Scientist: The target is the flagellar protein FlhE from Enterobacterales.

Target sequence: MILPKLTAISLLLSPLLACAASGGGWNGYSVGGTLHMGKQELVSRPLQPNLPPHGRIHRIAWQITLLRPQPAGLKIKLCSQQRCLPLSSLSGRLEVHNTFLARGPFYFVYYVGTPGRLSNPMTVVKNELSITYKFE

Starting binder: DVEERYLEFAERVLLRFPAAGESGPSLDELIRLVREMVEASDRGDREAFARAFRRFLEEARRLEAERRRRQ

Computed backbone of the complex, before any changes:
């Protein structure tokens, strides 16, 4: 059997060639901003591809980098087209189907339930998003 | 106190850059330098803070020049 060739094909992104026949992906990131007040939302700049894809979203991957440690009670959502998906962590991957159009735009929303001015404002120095989609 | 004002300035500079896409310049070095500033401030290393801030300004100027050339 041809196990070594299968391994080499894996490294040559054979699954990517199959995905290219059925879909694609894009990624981007921005500086997310600074949250100074609890019970108020911080909304990031929108992320979208340079060339809008035709397709349905299949998977998201995200990575959020904070300047200082995560405040207690931090809530995070990924939003597009008036719909939001809660994110349970600063980074992760989720398979999502038919929730969003793959073209975006997408933005992150941050919220901390503590009332009043935060003693240590929360700065999001980077919010990164990767979108995988399938053609329709 | 003074370092907090410099950190606020660095944050404002970071916010001036547009969202980075596949073809946009990386902001990773700017972000690393701001984190270095915070770490230096937390340990009281004023010289390390000043060095990181200076490098931050240099990198910001480099990225601004690069953006203008790409237009």
């Amino acid at each position: 059997m041809i196990l070594p060739k299968l391994t080499a094909i894996s490294l040559l992104l054979s699954p990517l060639l199959a995905c290219a026949a059925s879909g694609g992906g894009w990624n981007g990131y921005s500086v997310g901003g600074t949250l100074h007040m609890g019970k108020q939302e911080l909304v990031s700049r929108p992320l979208q591809p340079n060339l809008p894809p035709h397709g349905r979203i299949h998977r998201i991957a995200w990575q959020i980098t904070l300047l200082r440690p995560q405040p207690a009670g931090l809530k995070i959502k990924l939003c597009s087209q008036q719909r939001c998906l809660p994110l349970s962590s600063l980074s992760g991957r989720l398979e999502v189907h038919n929730t969003f159009l793959a073209r975006g735009p997408f933005y992150f929303v941050y919220y901390v339930g503590t009332p009043g001015r935060l003693s240590n404002p929360m700065t999001v120095v980077k919010n990164e998003l990767s979108i995988t989609y399938k053609f329709e | 106190d003074v370092e907090e004002r410099y950190l606020e300035f660095a944050e404002r500079v970071l916010l001036r850059f547009p969202a980075a896409g596949e073809s946009g310049p990386s902001l990773d070095e700017l972000i690393r330098l701001v984190r270095e500033m915070v770490e230096a401030s937390d340990r009281g290393d004023r010289e390390a803070f000043a060095r990181a801030f200076r490098r931050f300004l240099e990198e910001a100027r480099r990225l601004e020049a690069e953006r203008r050339r790409r237009q």

Every structure and binding effect here, however plausible, is computed rather than measured.

Does a binder with L to T at position 15 and I to G at 31 match, exceed or fall short of the starting design's binding?

Colleague: It is predicted to fall short. Binder L15, in helix 1, rests against target V31, and binder I31, in helix 2, against target V125 and K126. The variant cannot be placed reliably, plausibly because both helices give up hydrophobic surface.

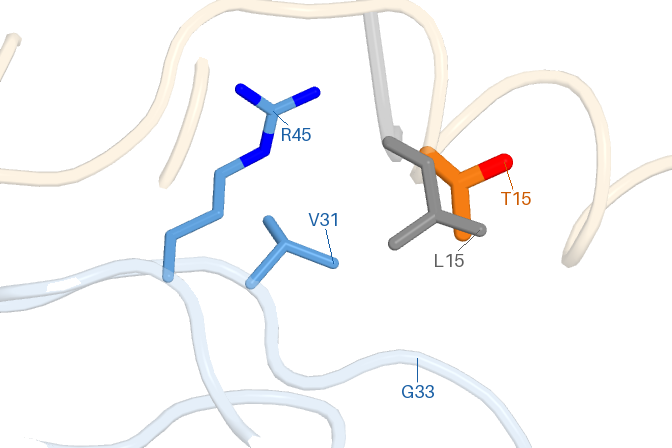
L to T at binder position 15 near target V31, G33 and R45, with the old side chain gray, the new one orange and target residues blue. Here and below, any dashes link polar atoms that lie close in one sampled model; a bond that most other predictions lack is treated as absent in the text.

Scientist: E to S at 11 with L to A at 15: better, worse or a tie?

Colleague: Worse, by prediction. Binder E11, in helix 1, hydrogen-bonds to target T34 and T123. Shorter side chains may fail to reach those residues and target V31, though the new contacts are uncertain.

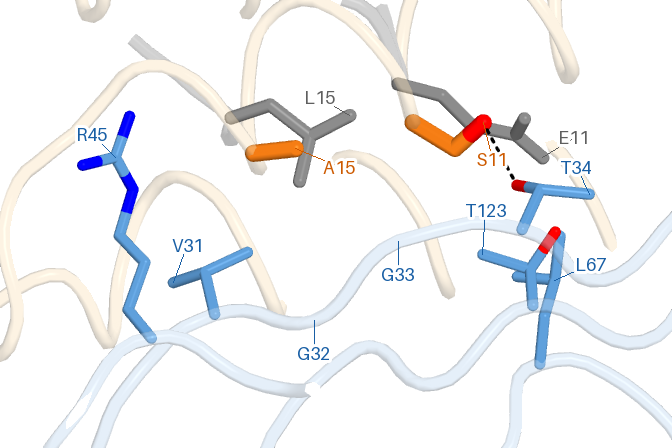
E to S at 11 and L to A at 15, near target V31, G32, G33, T34, R45, L67 and T123.

Scientist: Does E to D at 11 with F to L at 17 gain or lose affinity?

Colleague: It loses predicted affinity, and no clear binding mode emerges. Aspartate keeps the charge at 11 but has less reach. Binder F17, in helix 1, makes a backbone hydrogen bond to target R45, which says little about its side chain's role.

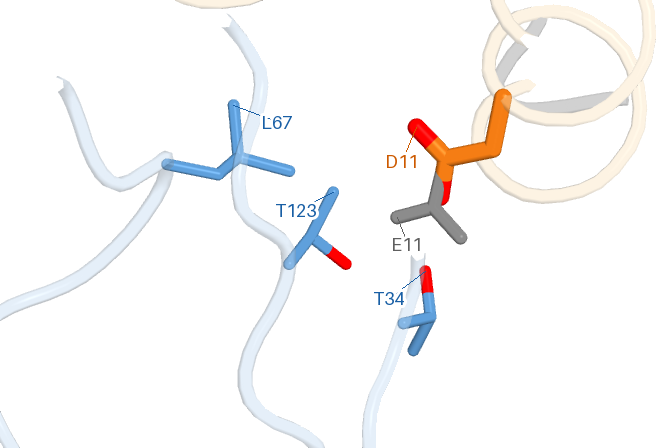
E to D at 11, overlaid on the earlier pose beside target T34, L67 and T123.

Scientist: Would L to F at 15, R to Q at 35 and V to Y at 38 compromise the hold?

Colleague: Unlikely; the modelled hold tightens, making this the current lead. Binder F15 reaches target T123 and V125 as well as V31. In helix 2, Q35 trades arginine's contact with target T65 for packing against L67 and a hydrogen bond to the L66 backbone. Binder Y38 covers target L67 and R68, as valine did. The pose also shifts, moving binder E11 onto target L67, binder L14 onto target V125 and binder P18 onto target V31. No single mutation can take the credit.

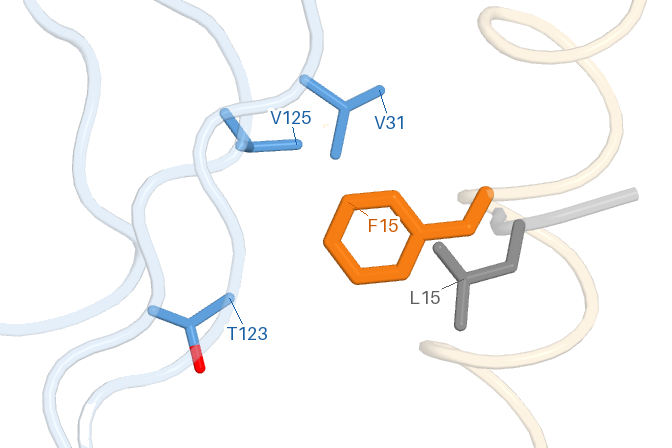
L to F at 15 near target V31, T123 and V125, with the old binder overlaid on the new pose.

Scientist: A to L at 20: keep or toss?

Colleague: Either; predicted binding is about the same, so the current lead stays. Neither side chain, here in helix 1, touches the target steadily. Contacts elsewhere with target V125 and Y29 disappear without evident cost.

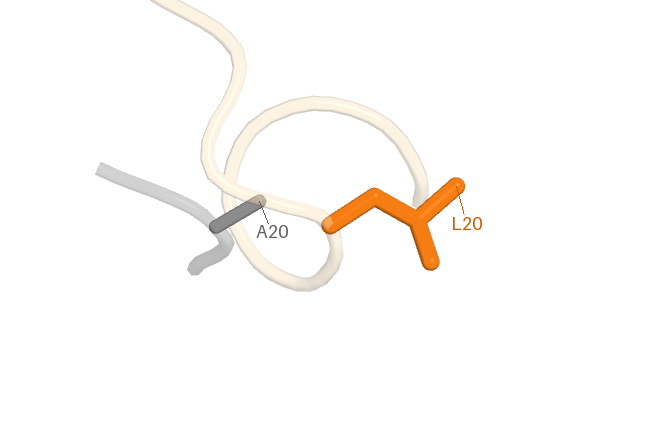
A to L at 20, with no target residue close enough to draw.

Scientist: Does S to A at 26, Q to R at 35 and Y to F at 38 retain the current lead's binding?

Colleague: It falls short in the prediction, with no dependable pose. Binder S26, in helix 2, has no steady contact to lose. Disturbing the bond from binder Q35 to target L66 could matter, as could removing the tyrosine hydroxyl near target R68.

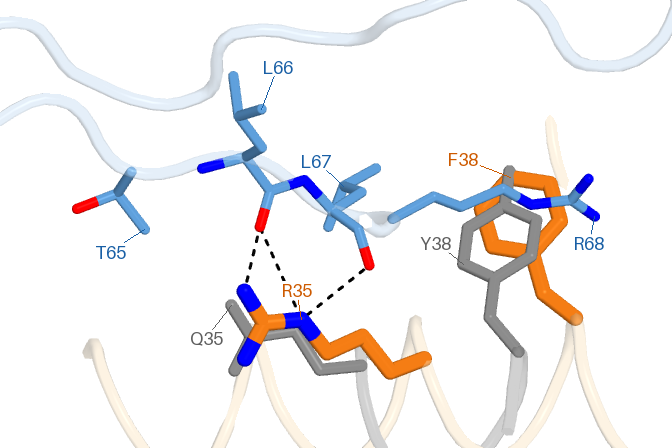
Q to R at 35 and Y to F at 38, near target T65, L66, L67 and R68.

Scientist: How would you tag E to R at 22 with D to K at 28?

Colleague: Far worse, as computed. Binder E22, in the loop, makes a backbone hydrogen bond to target Y29, and binder D28, in helix 2, forms a salt bridge with target K126. The variant's placement is unclear, but reversing both charges may turn attraction into repulsion.

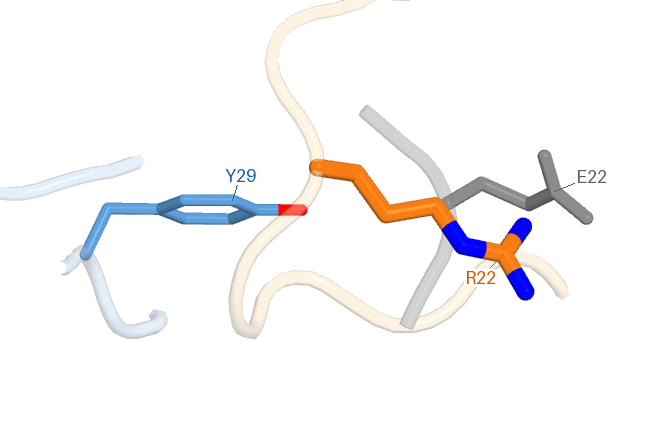
E to R at 22, overlaid on the earlier pose beside target Y29.

Scientist: Does I to Y at 31 alone gain or lose affinity?

Colleague: It loses a great deal of predicted affinity. The binder's isoleucine packs against target V125, whereas tyrosine yields no convincing complex. Its ring is probably too bulky for that space.

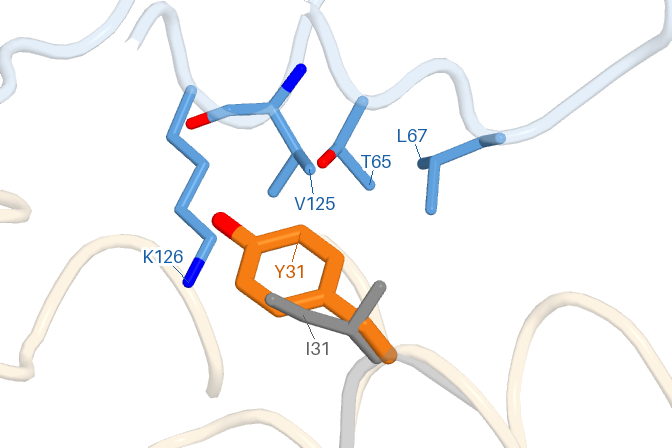
I to Y at 31, overlaid on the earlier pose beside target T65, L67, V125 and K126.

Scientist: Would E to K at 11 with P to V at 18 loosen the hold?

Colleague: Unlikely; it is expected to tighten greatly, and this becomes the current lead. Binder K11 keeps the contact with target L67 and adds packing and a hydrogen bond to T123. Binder V18 touches target Y29 and V31, where proline reached only V31. Replacing proline may also steady helix 1, though the two mutations' effects cannot be separated. Elsewhere, binder G21 gains a backbone hydrogen bond to target Y29, and binder I31 meets target T65.

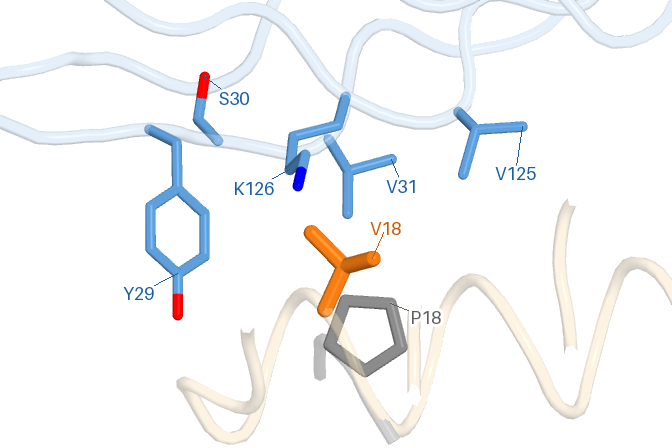
P to V at 18, near target Y29, S30, V31, V125 and K126.

Scientist: I to T at 31 with Y to E at 38: keep or toss?

Colleague: Toss; modelled binding worsens sharply and the pose is unresolved. Binder I31 lies against target T65 and V125, and binder Y38 against target L67 and R68. More polar replacements probably suit that packing poorly.

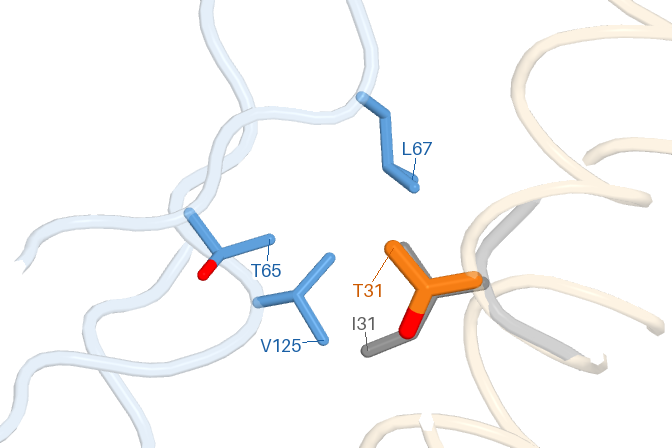
I to T at 31, overlaid on the earlier pose beside target T65, L67 and V125.

Scientist: How does K to R at 11, L to F at 14 and Q to F at 35 compare with the current lead?

Colleague: Its predicted binding falls far short, with no trustworthy placement. All three original residues touch target L67, so larger ones may crowd it. Phenylalanine also lacks glutamine's amide for bonding to target L66.

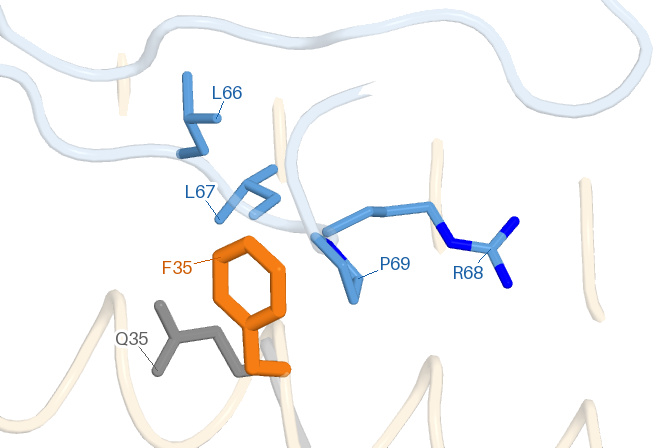
Q to F at 35, overlaid on the earlier pose beside target L66, L67, R68 and P69.

Scientist: I to V at 31: better, worse or a tie?

Colleague: Better in the prediction, so it becomes the current lead. Valine keeps the contact with target T65 but gives up V125, and binder E22 loses its backbone bond to target Y29. These contacts don't explain the gain. Given glycine, tyrosine and threonine earlier, I infer a preference for a compact hydrophobic side chain.

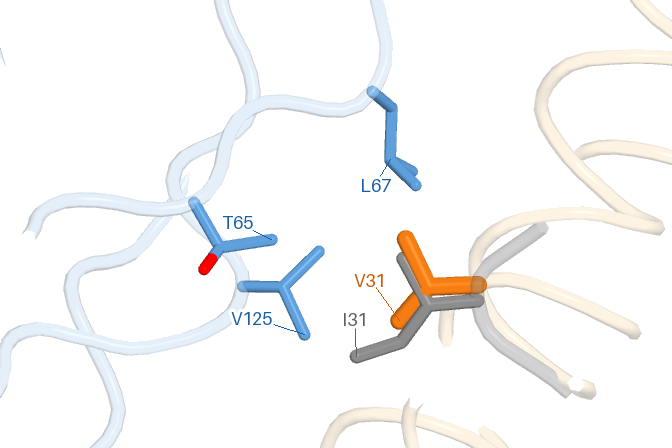
I to V at 31, near target T65, L67 and V125.

Scientist: Does A to G at 10 with K to R at 11 raise or lower affinity?

Colleague: It raises predicted affinity, and both mutations carry forward. Binder position 10, in helix 1, has no steady contact either way, and arginine packs against target L67 and T123 as lysine did, so the cause is unclear. It does suggest that arginine was not the main problem in the variant with phenylalanines at 14 and 35.

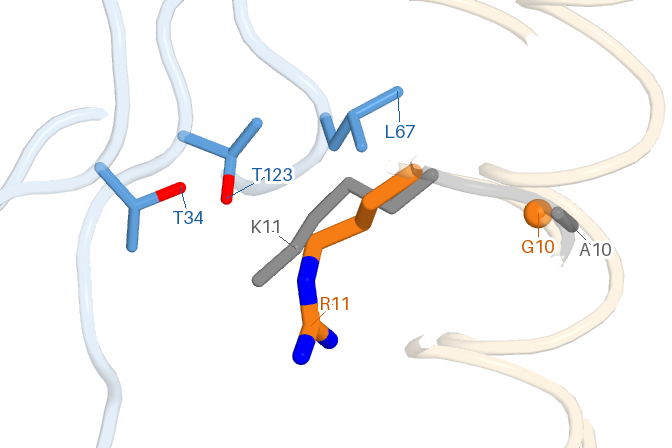
K to R at 11 and A to G at 10, with target T34, L67 and T123.

Scientist: Would S to E at 23 with Q to D at 35 weaken the hold?

Colleague: Yes, severely, according to the prediction, which leaves the pose in doubt. Binder S23, in the loop, rests against target Y29, where glutamate may fit poorly. Aspartate at 35 is shorter than glutamine and cannot donate a side-chain hydrogen bond to the target's L66 backbone.

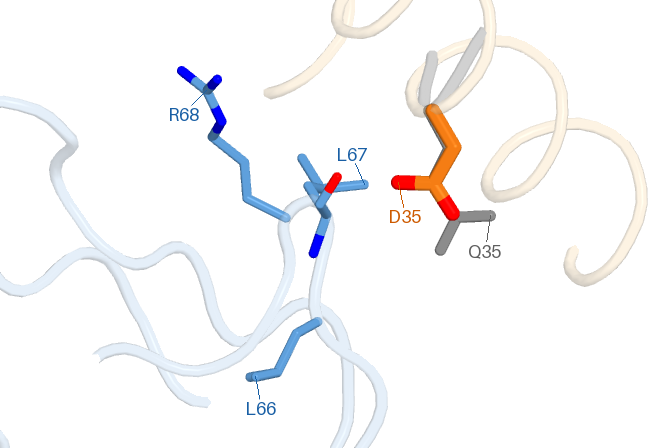
Q to D at 35, overlaid on the earlier pose beside target L66, L67 and R68.

Scientist: G to V at 21, E to Y at 22 and D to E at 28: keep or toss?

Colleague: Toss; computed binding is far worse. Binder position 21 keeps its backbone bond to target Y29, position 22 gains one, and position 28 loses only a glancing contact with target K126. That hardly accounts for the drop. Perhaps the loop needs glycine's flexibility.

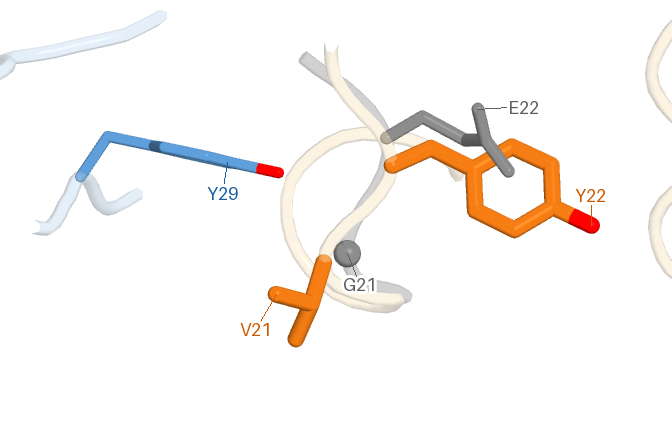
G to V at 21 and E to Y at 22, beside target Y29.

Scientist: Does V to Y at 34 with D to Y at 42 match, exceed or fall short of the current lead?

Colleague: It roughly matches its predicted binding, in a different pose, and is not carried forward. In helix 2, position 34 leaves target L67 for target V31 and V125, hydrogen-bonding to the latter's backbone. Binder position 42 swaps a salt bridge with target R68 for packing against R45. Gains and losses may cancel.

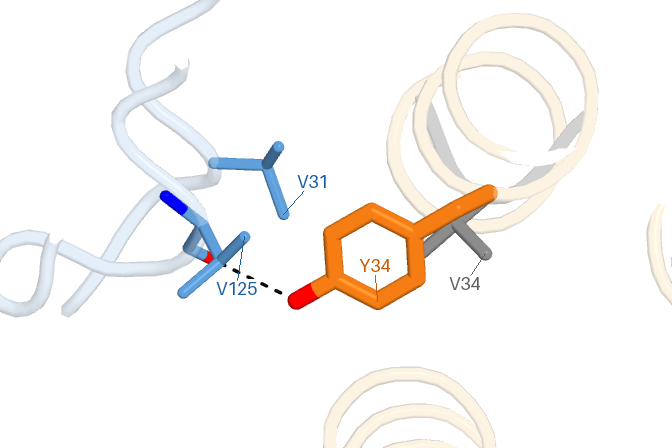
V to Y at 34 near target V31 and V125, with the old binder overlaid on the new pose.

Scientist: How would you tag L to Q at 27, Q to E at 35 and D to S at 42?

Colleague: Far worse by prediction, without a settled pose. Binder L27, in helix 2, only grazes target K126. Likelier causes are losing the amide that bonds to target L66 and the charge that pairs with target R68.

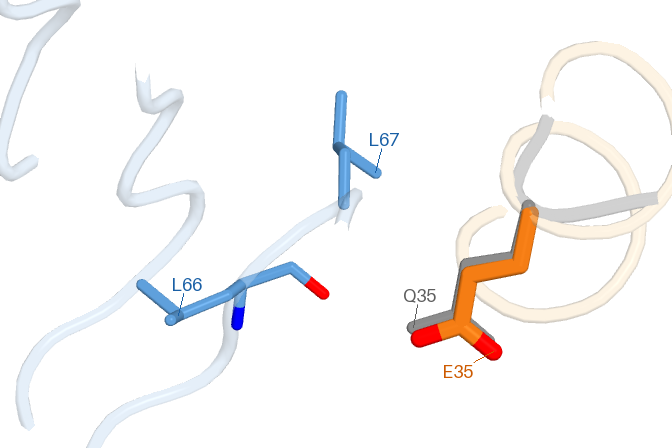
Q to E at 35, overlaid on the earlier pose beside target L66 and L67.

Scientist: Which design is best overall?

Colleague: The current lead, which has a confidently modelled interface and is predicted to bind far better than the start. It carries the new residues G10, R11, F15, V18, V31, Q35 and Y38.

Final binder: DVEERYLEFGRRVLFRFVAAGESGPSLDELVRLVQEMYEASDRGDREAFARAFRRFLEEARRLEAERRRRQ

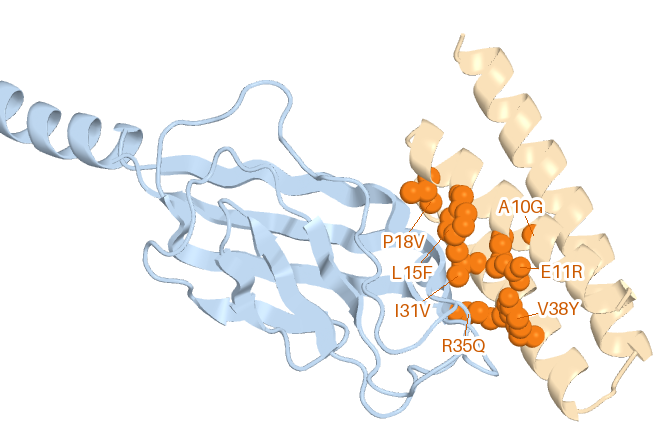
The whole final complex, with the target pale blue, the binder pale orange and side chains that differ from the start as orange spheres.

Scientist: What does FlhE want from a binder?

Colleague: The predictions favor hydrophobic coverage of its strands and of its loop residue L67. On helix 1, that means leucine at 14 against target L67 and V125, phenylalanine at 15 over target V31, G33 and T123, and valine at 18 along target Y29 to V31. A long, positive side chain at 11 spans target L67 and T123.

On helix 2, they favor compact valine at 31, valine at 34 against target L67, glutamine at 35 for the target's L66 backbone, tyrosine at 38 over target L67 and R68, and aspartate at 42 to pair with that arginine. The binder's loop meets target Y29 through G21 and S23.

The clearest thing to avoid is a bulky ring at binder position 31. Variants that shrink 15, replace Q35, put an acid at 38, lose G21 or reverse the charges at 22 and 28 also fare worse, though each of those changes appears only alongside others.